User: Which surface of Staphylococcus VraC does this antibody Fv cover?

Target: MPSYSNLGPEDVEQQWVHFDEGEVERYRMLIGDVDDGSRSVPVLYCARLWPEFDLFQAINGQELKLRETNVEQNLTLDVHRRYLAELRVLNVRQIRHFSKYQLQLVLYEEGQLAVTIQQTFVKEVRE

Starting binder: VH: QVQLVQSGAEVKKPGASVKVSCKAFGYTFTKFYIHWVRQAPGQGLEWVGWIDPGDGETNYAQKFQGRVTMTRDTSISTAYMELSRLRSDDTAVYYCARNSRYSPSIAIWGQGTMVTVSS VL: DIQMTQSPSSVSASVGDRVTIACRASESVSSVLNWYQQRPGKAPQLLIYAASTLHSGVPSRFSGSGSGTDFTLTINSLQPEDFATYYCQQTMSRTGTFGGGTKLEIK

Co-folded model of the target and the binder:
Amino acid sequence: MPSYSNLGPEDVEQQWVHFDEGEVERYRMLIGDVDDGSRSVPVLYCARLWPEFDLFQAINGQELKLRETNVEQNLTLDVHRRYLAELRVLNVRQIRHFSKYQLQLVLYEEGQLAVTIQQTFVKEVRE
Amino acid sequence: QVQLVQSGAEVKKPGASVKVSCKAFGYTFTKFYIHWVRQAPGQGLEWVGWIDPGDGETNYAQKFQGRVTMTRDTSISTAYMELSRLRSDDTAVYYCARNSRYSPSIAIWGQGTMVTVSS
Amino acid sequence: DIQMTQSPSSVSASVGDRVTIACRASESVSSVLNWYQQRPGKAPQLLIYAASTLHSGVPSRFSGSGSGTDFTLTINSLQPEDFATYYCQQTMSRTGTFGGGTKLEIK
Repeated sequence: MPSYSNLGPEDVEQQWVHFDEGEVERYRMLIGDVDDGSRSVPVLYCARLWPEFDLFQAINGQELKLRETNVEQNLTLDVHRRYLAELRVLNVRQIRHFSKYQLQLVLYEEGQLAVTIQQTFVKEVRE
Repeated sequence: QVQLVQSGAEVKKPGASVKVSCKAFGYTFTKFYIHWVRQAPGQGLEWVGWIDPGDGETNYAQKFQGRVTMTRDTSISTAYMELSRLRSDDTAVYYCARNSRYSPSIAIWGQGTMVTVSS
Repeated sequence: DIQMTQSPSSVSASVGDRVTIACRASESVSSVLNWYQQRPGKAPQLLIYAASTLHSGVPSRFSGSGSGTDFTLTINSLQPEDFATYYCQQTMSRTGTFGGGTKLEIK
């Protein structure tokens, strides 16, 4: 099985994903967003999908810091649906003692674009 | 070695049912979907459905709704596909298969099970 | 369901040739497109996923390209073991659909 030992632009991973209703409800309580219309998933909850991707796990660790999040939502996310998720590396840069990673997650509902999330991470490279 | 081993060939009469087994080896059975894909003699590949062994959720091609049931037994790492009310045009090789680690593509295929439906 | 159309349905070629196989989706599947090789009497084997990413162990003479609705599988410098039937498959939808196949025969 291939592994992502060095990330670069065009690296991509695709997975079917779904949202657990109980975990989404728990998340809503944490952010103070109580019951706005039943089964919808707050779009920023999608950030909890990153650990399910081996592509993200290649850079994950205590040194990884989130710098920026950009979100575009076209469709409401529903806890009862499964989505095709595509995680792509858009850019990787080395700046002095830091590596900067720009990743994009796209969710599709049966071929229709539902959510695009871009996150920029910075990882300190020691020595 | 990661592999899927299927049950042996079956000969059935129209109207009967068949249940094909698929035993998984070499990986955590509940972490990957199991797909069922069939191929009639001289024909192309036809997707039948998938099962998520973790929670037992299934998704079937519309053509098979009401006639196919996919199940699993996690204690023996085995998936099953049962097709009922068999017709002669159900004669095919039936494959179980597992998705790849990096996409919903199908990377690991069983050896196939020939199911022949004849009167 | 998304329909997948492959062309040609068969192609004759010689060892060393470059062969190109096309796959068209009835609606956009972005880059969520896979290619499989099936040798006679054998189960299919994954060649390419995500339109252009080679599966582990697949020789570099295979390549995939395209996005949206139009996709191409290319085999550079055809080898004897490449005579097989090739299938595309979209997995953008939950009911992953295969193309009709392209049979590659020795000339």

Model: It covers strands bearing Gln14, Trp16, Leu84 and Tyr108, plus loop residues Arg82 and Glu110 and helical Asp54. Binder residues carry H: or L: for heavy or light chain, target residues have no prefix, and numbering is sequential along each chain. All structures and binding outcomes here are computed predictions, not measurements.

User: Our template, the running best, begins as that binder. H:Arg101 forms a salt bridge with Asp54. Would H:R101N lose grip?

Model: No, its predicted grip stays about the same. The new residue's backbone hydrogen-bonds to Gln15, perhaps offsetting the lost bridge. The template stays.

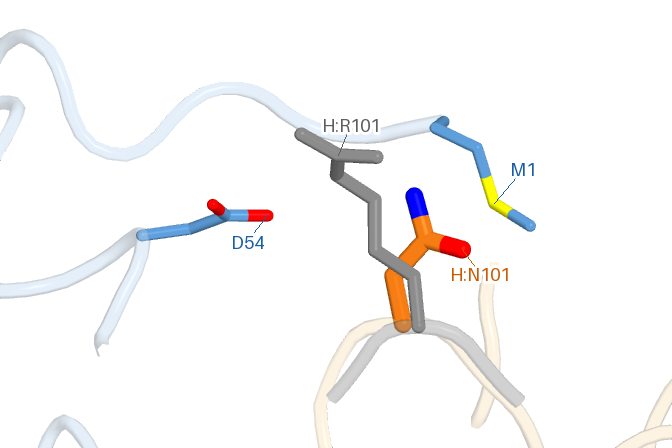
H:R101N near Met1 and Asp54, with the old side chain gray, the new orange and target residues blue. These views use one predicted model apiece and draw its polar contacts as dashes; the text goes by what most predictions agree on, which may be fewer bonds.

User: H:Ser103 pairs backbones with Gln14, and H:Pro104 rests against Gln14, Trp16 and Leu84. Is H:S103L/H:P104L better, worse or equivalent?

Model: A far worse binder, as predicted. This candidate has no reliable placement, so contacts cannot explain why.

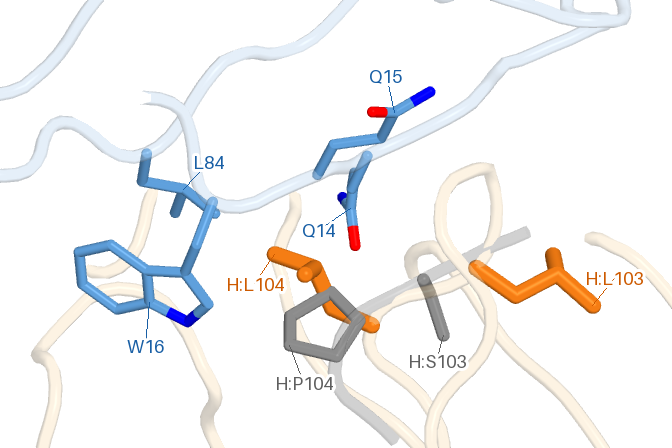
H:S103L/H:P104L near Gln14, Trp16 and Leu84.

User: L:Ser56 has no consistent contact, and L:Thr91 grazes Trp16 and Leu84. Does L:S56A/L:T91I make binding less effective?

Model: Yes, it is predicted to be less effective. The binder's position is uncertain, leaving the cause open.

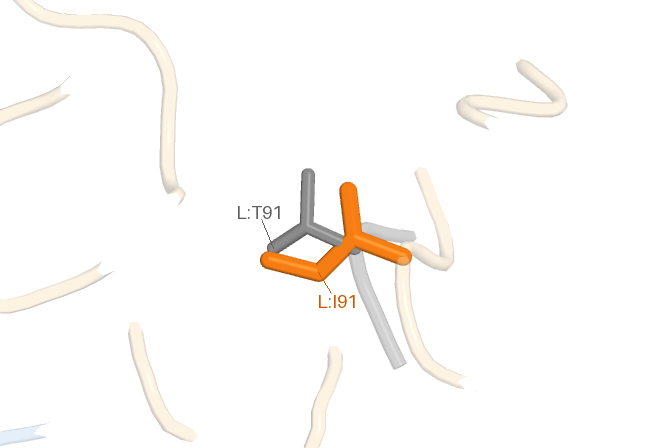
The L:T91I site.

User: L:Met92 lies against Leu84, Tyr108 and Gly111. Would I regret ordering L:M92I?

Model: No, predicted binding improves. Isoleucine keeps those partners, and L:Ser30 gains packing against Tyr108. A less flexible, branched side chain may suit this largely nonpolar patch. This becomes the template.

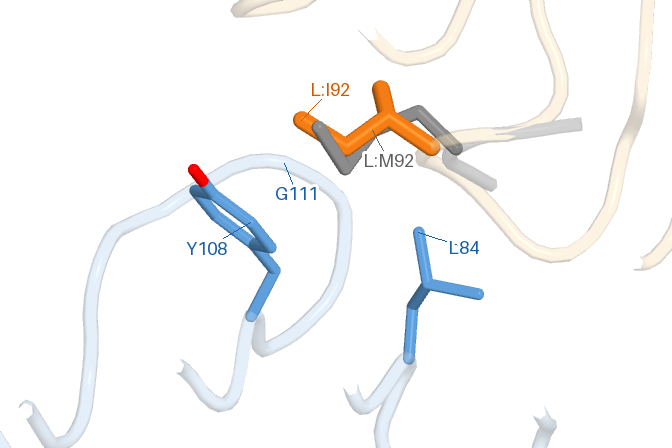
L:M92I near Leu84, Tyr108 and Gly111.

User: L:Arg94 touches Trp16, Arg82 and Glu110, while L:Gly96 has no regular partner. Would L:R94T/L:G96S loosen the grip?

Model: No, the modelled grip tightens greatly. Threonine keeps the Trp16 contact and backbone bond to Glu110, and both it and L:Ser93 gain hydrogen bonds to Glu110. L:Ser96 stays unengaged. Removing a positive charge beside Arg82 plausibly helps, though neither change is isolated. Both enter the template.

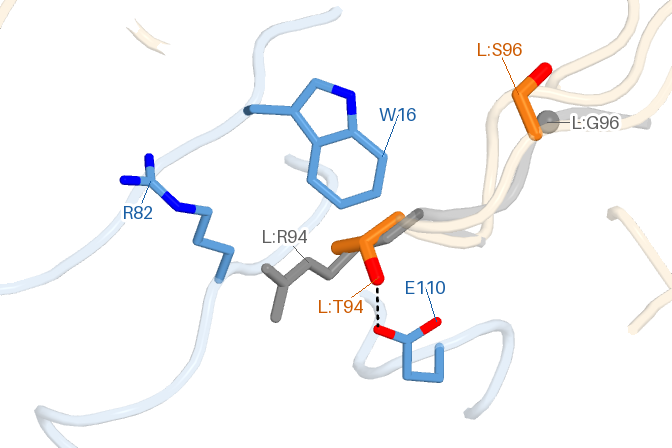
L:R94T/L:G96S near Trp16, Arg82 and Glu110.

User: Evaluate H:S103Y, at the serine whose backbone bonds to Gln14.

Model: A far worse binder in the prediction. Tyrosine keeps that bond, touches Pro2 and Glu13, and hydrogen-bonds to Tyr4. However, H:Arg101 loses its Asp54 bridge and H:Tyr102 its backbone bond to Gln14, suggesting that the bulk displaces the loop.

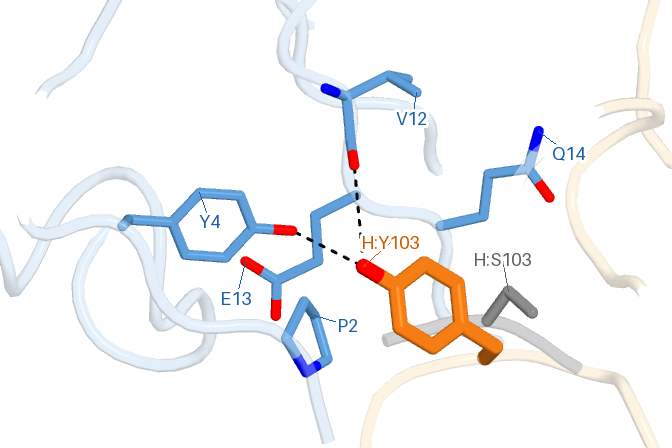
H:S103Y near Pro2, Tyr4, Glu13 and Gln14.

User: L:Ser30 hydrogen-bonds to Tyr108, and L:Ser93 to Glu110. Is L:S30Q/L:S93Y less effective?

Model: Yes, predicted binding weakens. Both new residues touch those partners without the hydrogen bonds, though glutamine bonds to Gly111's backbone. H:Asp55 loses its Arg82 bridge and L:Ser31 its Arg88 bond, which may outweigh new contacts between L:Thr91 and Trp16.

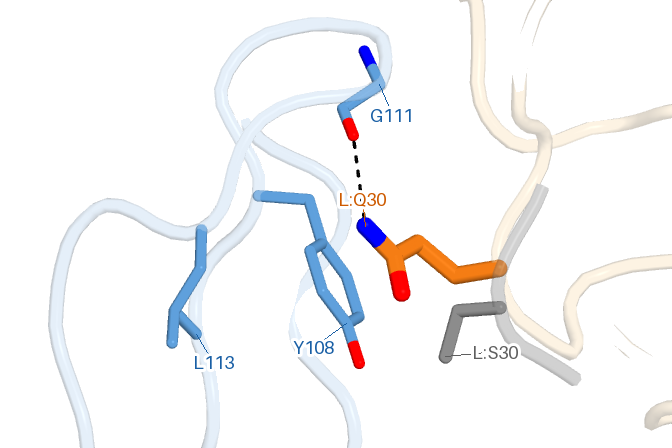
L:S30Q near Tyr108, Gly111 and Leu113.

User: L:Ile92 now touches Tyr108 and Gly111, and L:Ser93 bonds to Glu110. Would I regret L:I92M/L:S93T?

Model: Not really; expected binding is about unchanged. Methionine also reaches Leu84, threonine rests against Glu110 without the bond, and L:Ser30 loses its Tyr108 packing. Gains and losses may cancel, and the template stays.

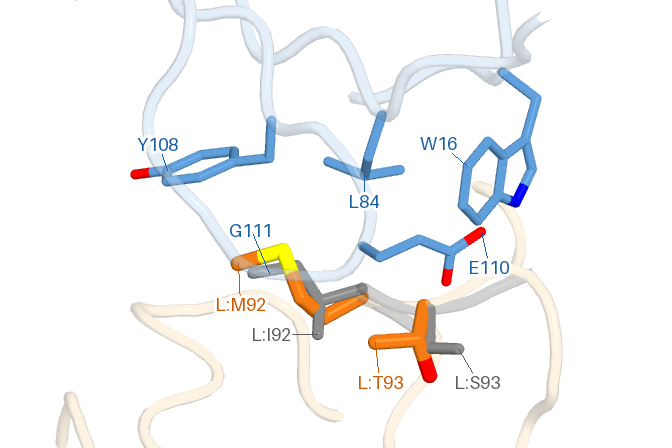
L:I92M/L:S93T near Leu84, Tyr108 and Glu110.

User: L:His55 has no lasting contact, while L:Ile92 meets Tyr108 and Gly111. Would L:H55Q/L:I92L lose grip?

Model: Yes, its predicted grip loosens. Glutamine remains unengaged and leucine adds Leu84, but L:Thr94 loses its hold on Glu110. That loss may matter more than the packing gained at Gln15 and Trp16.

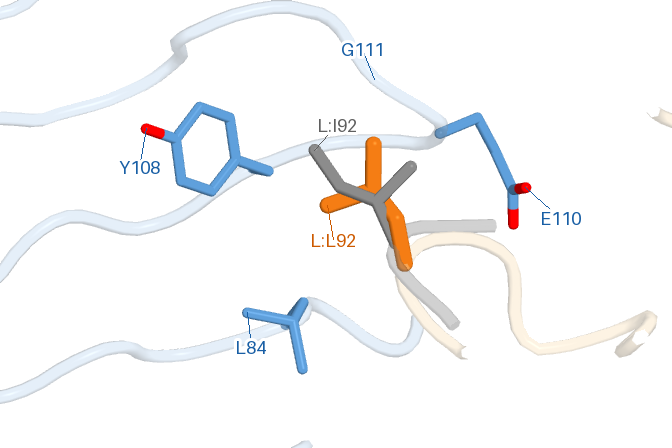
L:I92L near Leu84, Tyr108, Glu110 and Gly111.

User: How does L:S30A/L:S93T compare, replacing the serines bonded to Tyr108 and Glu110?

Model: It is a better binder by prediction. Alanine sits against Tyr108 and threonine against Glu110, without those hydrogen bonds. Compact packing may serve better than bonds that compete with water, though the credit cannot be divided. This candidate becomes the template.

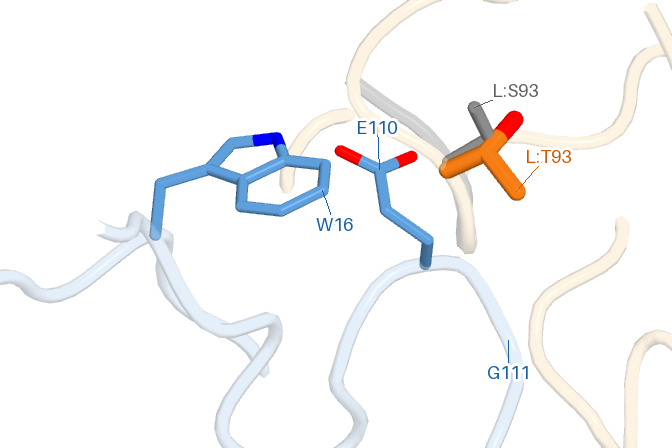
L:S93T near Trp16, Glu110 and Gly111.

User: H:Asp55 bridges to Arg82, and L:Ala30 touches Tyr108. Does H:D55N/L:A30W make binding less effective?

Model: No, it is modelled as about equally effective. Neutral asparagine only brushes Arg82, and L:Ser56 loses contacts it has by now made with Met1. Tryptophan keeps Tyr108, reaches Leu113 and bonds to Gly111's backbone, possibly compensating. Neither change is kept.

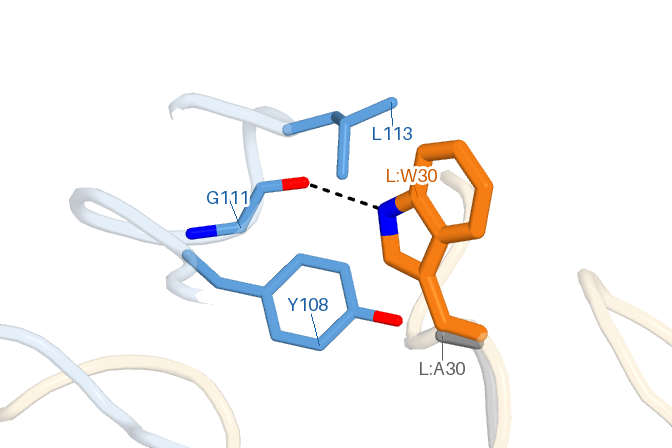
L:A30W near Tyr108, Gly111 and Leu113.

User: H:Trp50 lies against Arg82, and H:Pro104 against Gln14, Trp16 and Leu84. Would I regret H:W50Y/H:P104N?

Model: Not really; predicted binding holds level. Tyrosine scarcely reaches Arg82, while asparagine retains Trp16 and Leu84. H:Ser103 trades its Gln14 bond for packing, and L:Ser31 loses its Glu86 bond. The contacts do not explain this tolerance. The template stays.

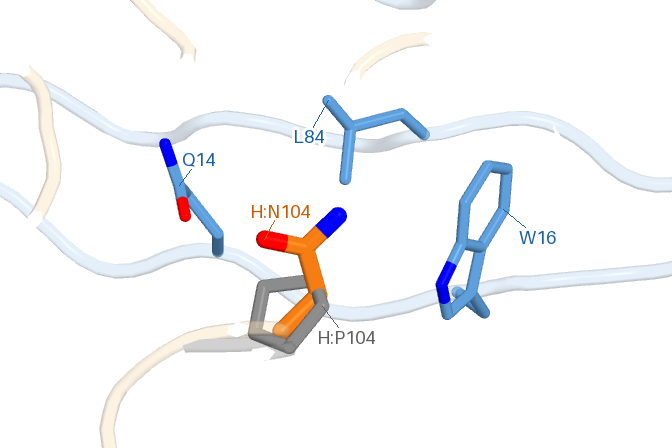
H:P104N near Gln14, Trp16 and Leu84.

User: L:Ala50 touches Val12, and L:Thr93 touches Glu110. Would L:A50T/L:T93K lose grip?

Model: Yes, the computed grip loosens. Both contacts persist, but lysine gains no salt bridge. L:Ser31 loses its bonds to Glu86 and Arg88, and L:Ser56 its bond to Met1, perhaps because the larger residues shift the light-chain loops.

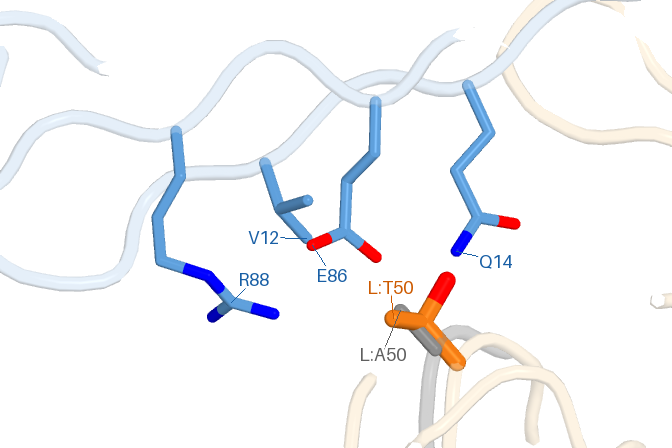
L:A50T near Val12, Glu86 and Arg88.

User: L:Thr91 skims Trp16 and Leu84, and L:Ser96 has no stable partner. Is L:T91S/L:S96P better, worse or equivalent?

Model: Roughly equivalent in predicted binding. Both positions remain marginal to the interface, which probably explains it, although L:Ser56 loses packing against Met1. The template is unchanged.

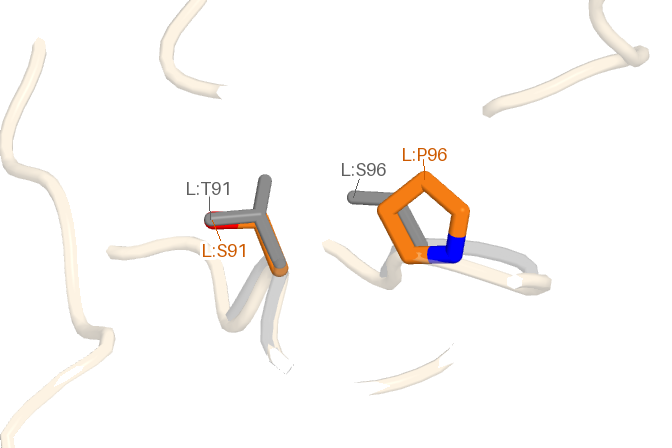
The L:T91S/L:S96P sites.

User: H:Glu57 bridges to Arg82, and L:Val32 meets Gln14 and Leu84. Is H:E57W/L:V32W less effective?

Model: Yes, far less effective by prediction. H:Trp57 touches Arg82 but cannot pair with its charge, and H:Trp50 shifts from Arg82 to Trp16. L:Trp32 adds Glu86 and Tyr108, while L:Ser31 loses its Arg88 bond. Lost charge pairing, crowding or both may be responsible.

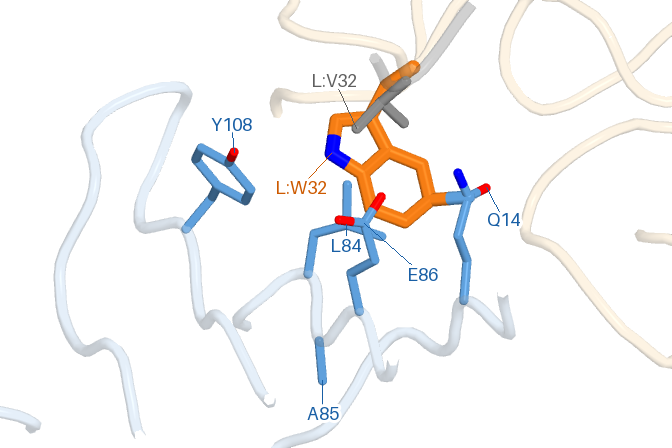
L:V32W near Gln14, Leu84, Glu86 and Tyr108.

User: H:Ser103 pairs backbones with Gln14, and L:Ser31 bonds to Glu86 and Arg88. Would I regret H:S103R/L:S31P?

Model: Probably; predicted binding gets much worse. No dependable arrangement emerges, so reasons are speculative: arginine may crowd the heavy-chain loop, and proline lacks serine's hydrogen-bond donors.

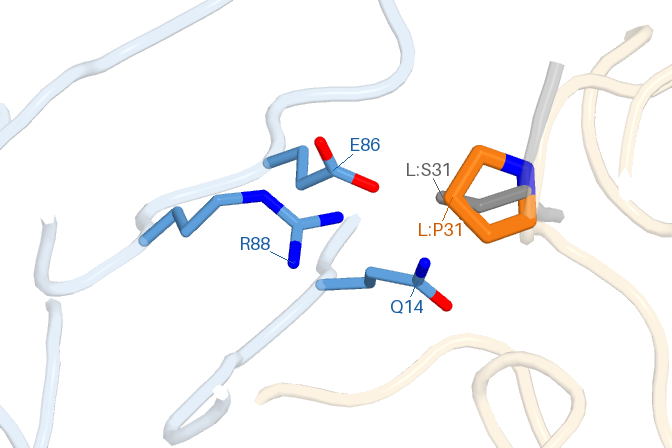
L:S31P near Gln14, Glu86 and Arg88.

User: Which candidate is best overall?

Model: The template carrying L:S30A/L:M92I/L:S93T/L:R94T/L:G96S, predicted to bind far better than the start.

Its sequence: VH: QVQLVQSGAEVKKPGASVKVSCKAFGYTFTKFYIHWVRQAPGQGLEWVGWIDPGDGETNYAQKFQGRVTMTRDTSISTAYMELSRLRSDDTAVYYCARNSRYSPSIAIWGQGTMVTVSS VL: DIQMTQSPSSVSASVGDRVTIACRASESVASVLNWYQQRPGKAPQLLIYAASTLHSGVPSRFSGSGSGTDFTLTINSLQPEDFATYYCQQTITTTSTFGGGTKLEIK

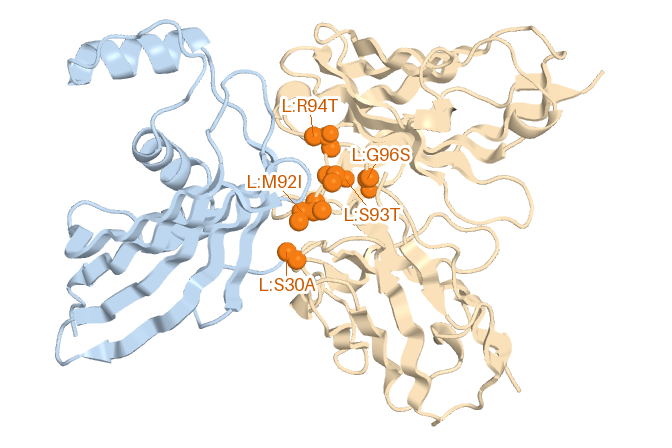
The final complex, with VraC pale blue, the binder pale orange and side chains differing from the start as orange spheres.

User: What does this target want from a binder?

Model: The predictions favor acidic and aromatic partners around Arg82, supplied by H:Asp52, H:Asp55, H:Glu57, H:Tyr33 and H:Trp50. H:Tyr102 and a small H:Ser103 pair with Gln14's backbone, while H:Pro104 covers Trp16 and Leu84. There is some latitude at H:50, H:55, H:101 and H:104.

On the light chain, they favor compact packing from L:Ala30, L:Val32, L:Ile92 and L:Thr93, with neutral hydrogen-bonding residues at L:Ser31, facing Glu86 and Arg88, and L:Thr94, facing Glu110.

They argue most directly against bulk at H:103, where every larger residue comes with much weaker predicted binding. Paired changes also suggest avoiding positive charge at L:93 or L:94, and tryptophans at H:57 and L:32 together. Extra contacts offer little predicted benefit when neighboring hydrogen bonds and salt bridges give way.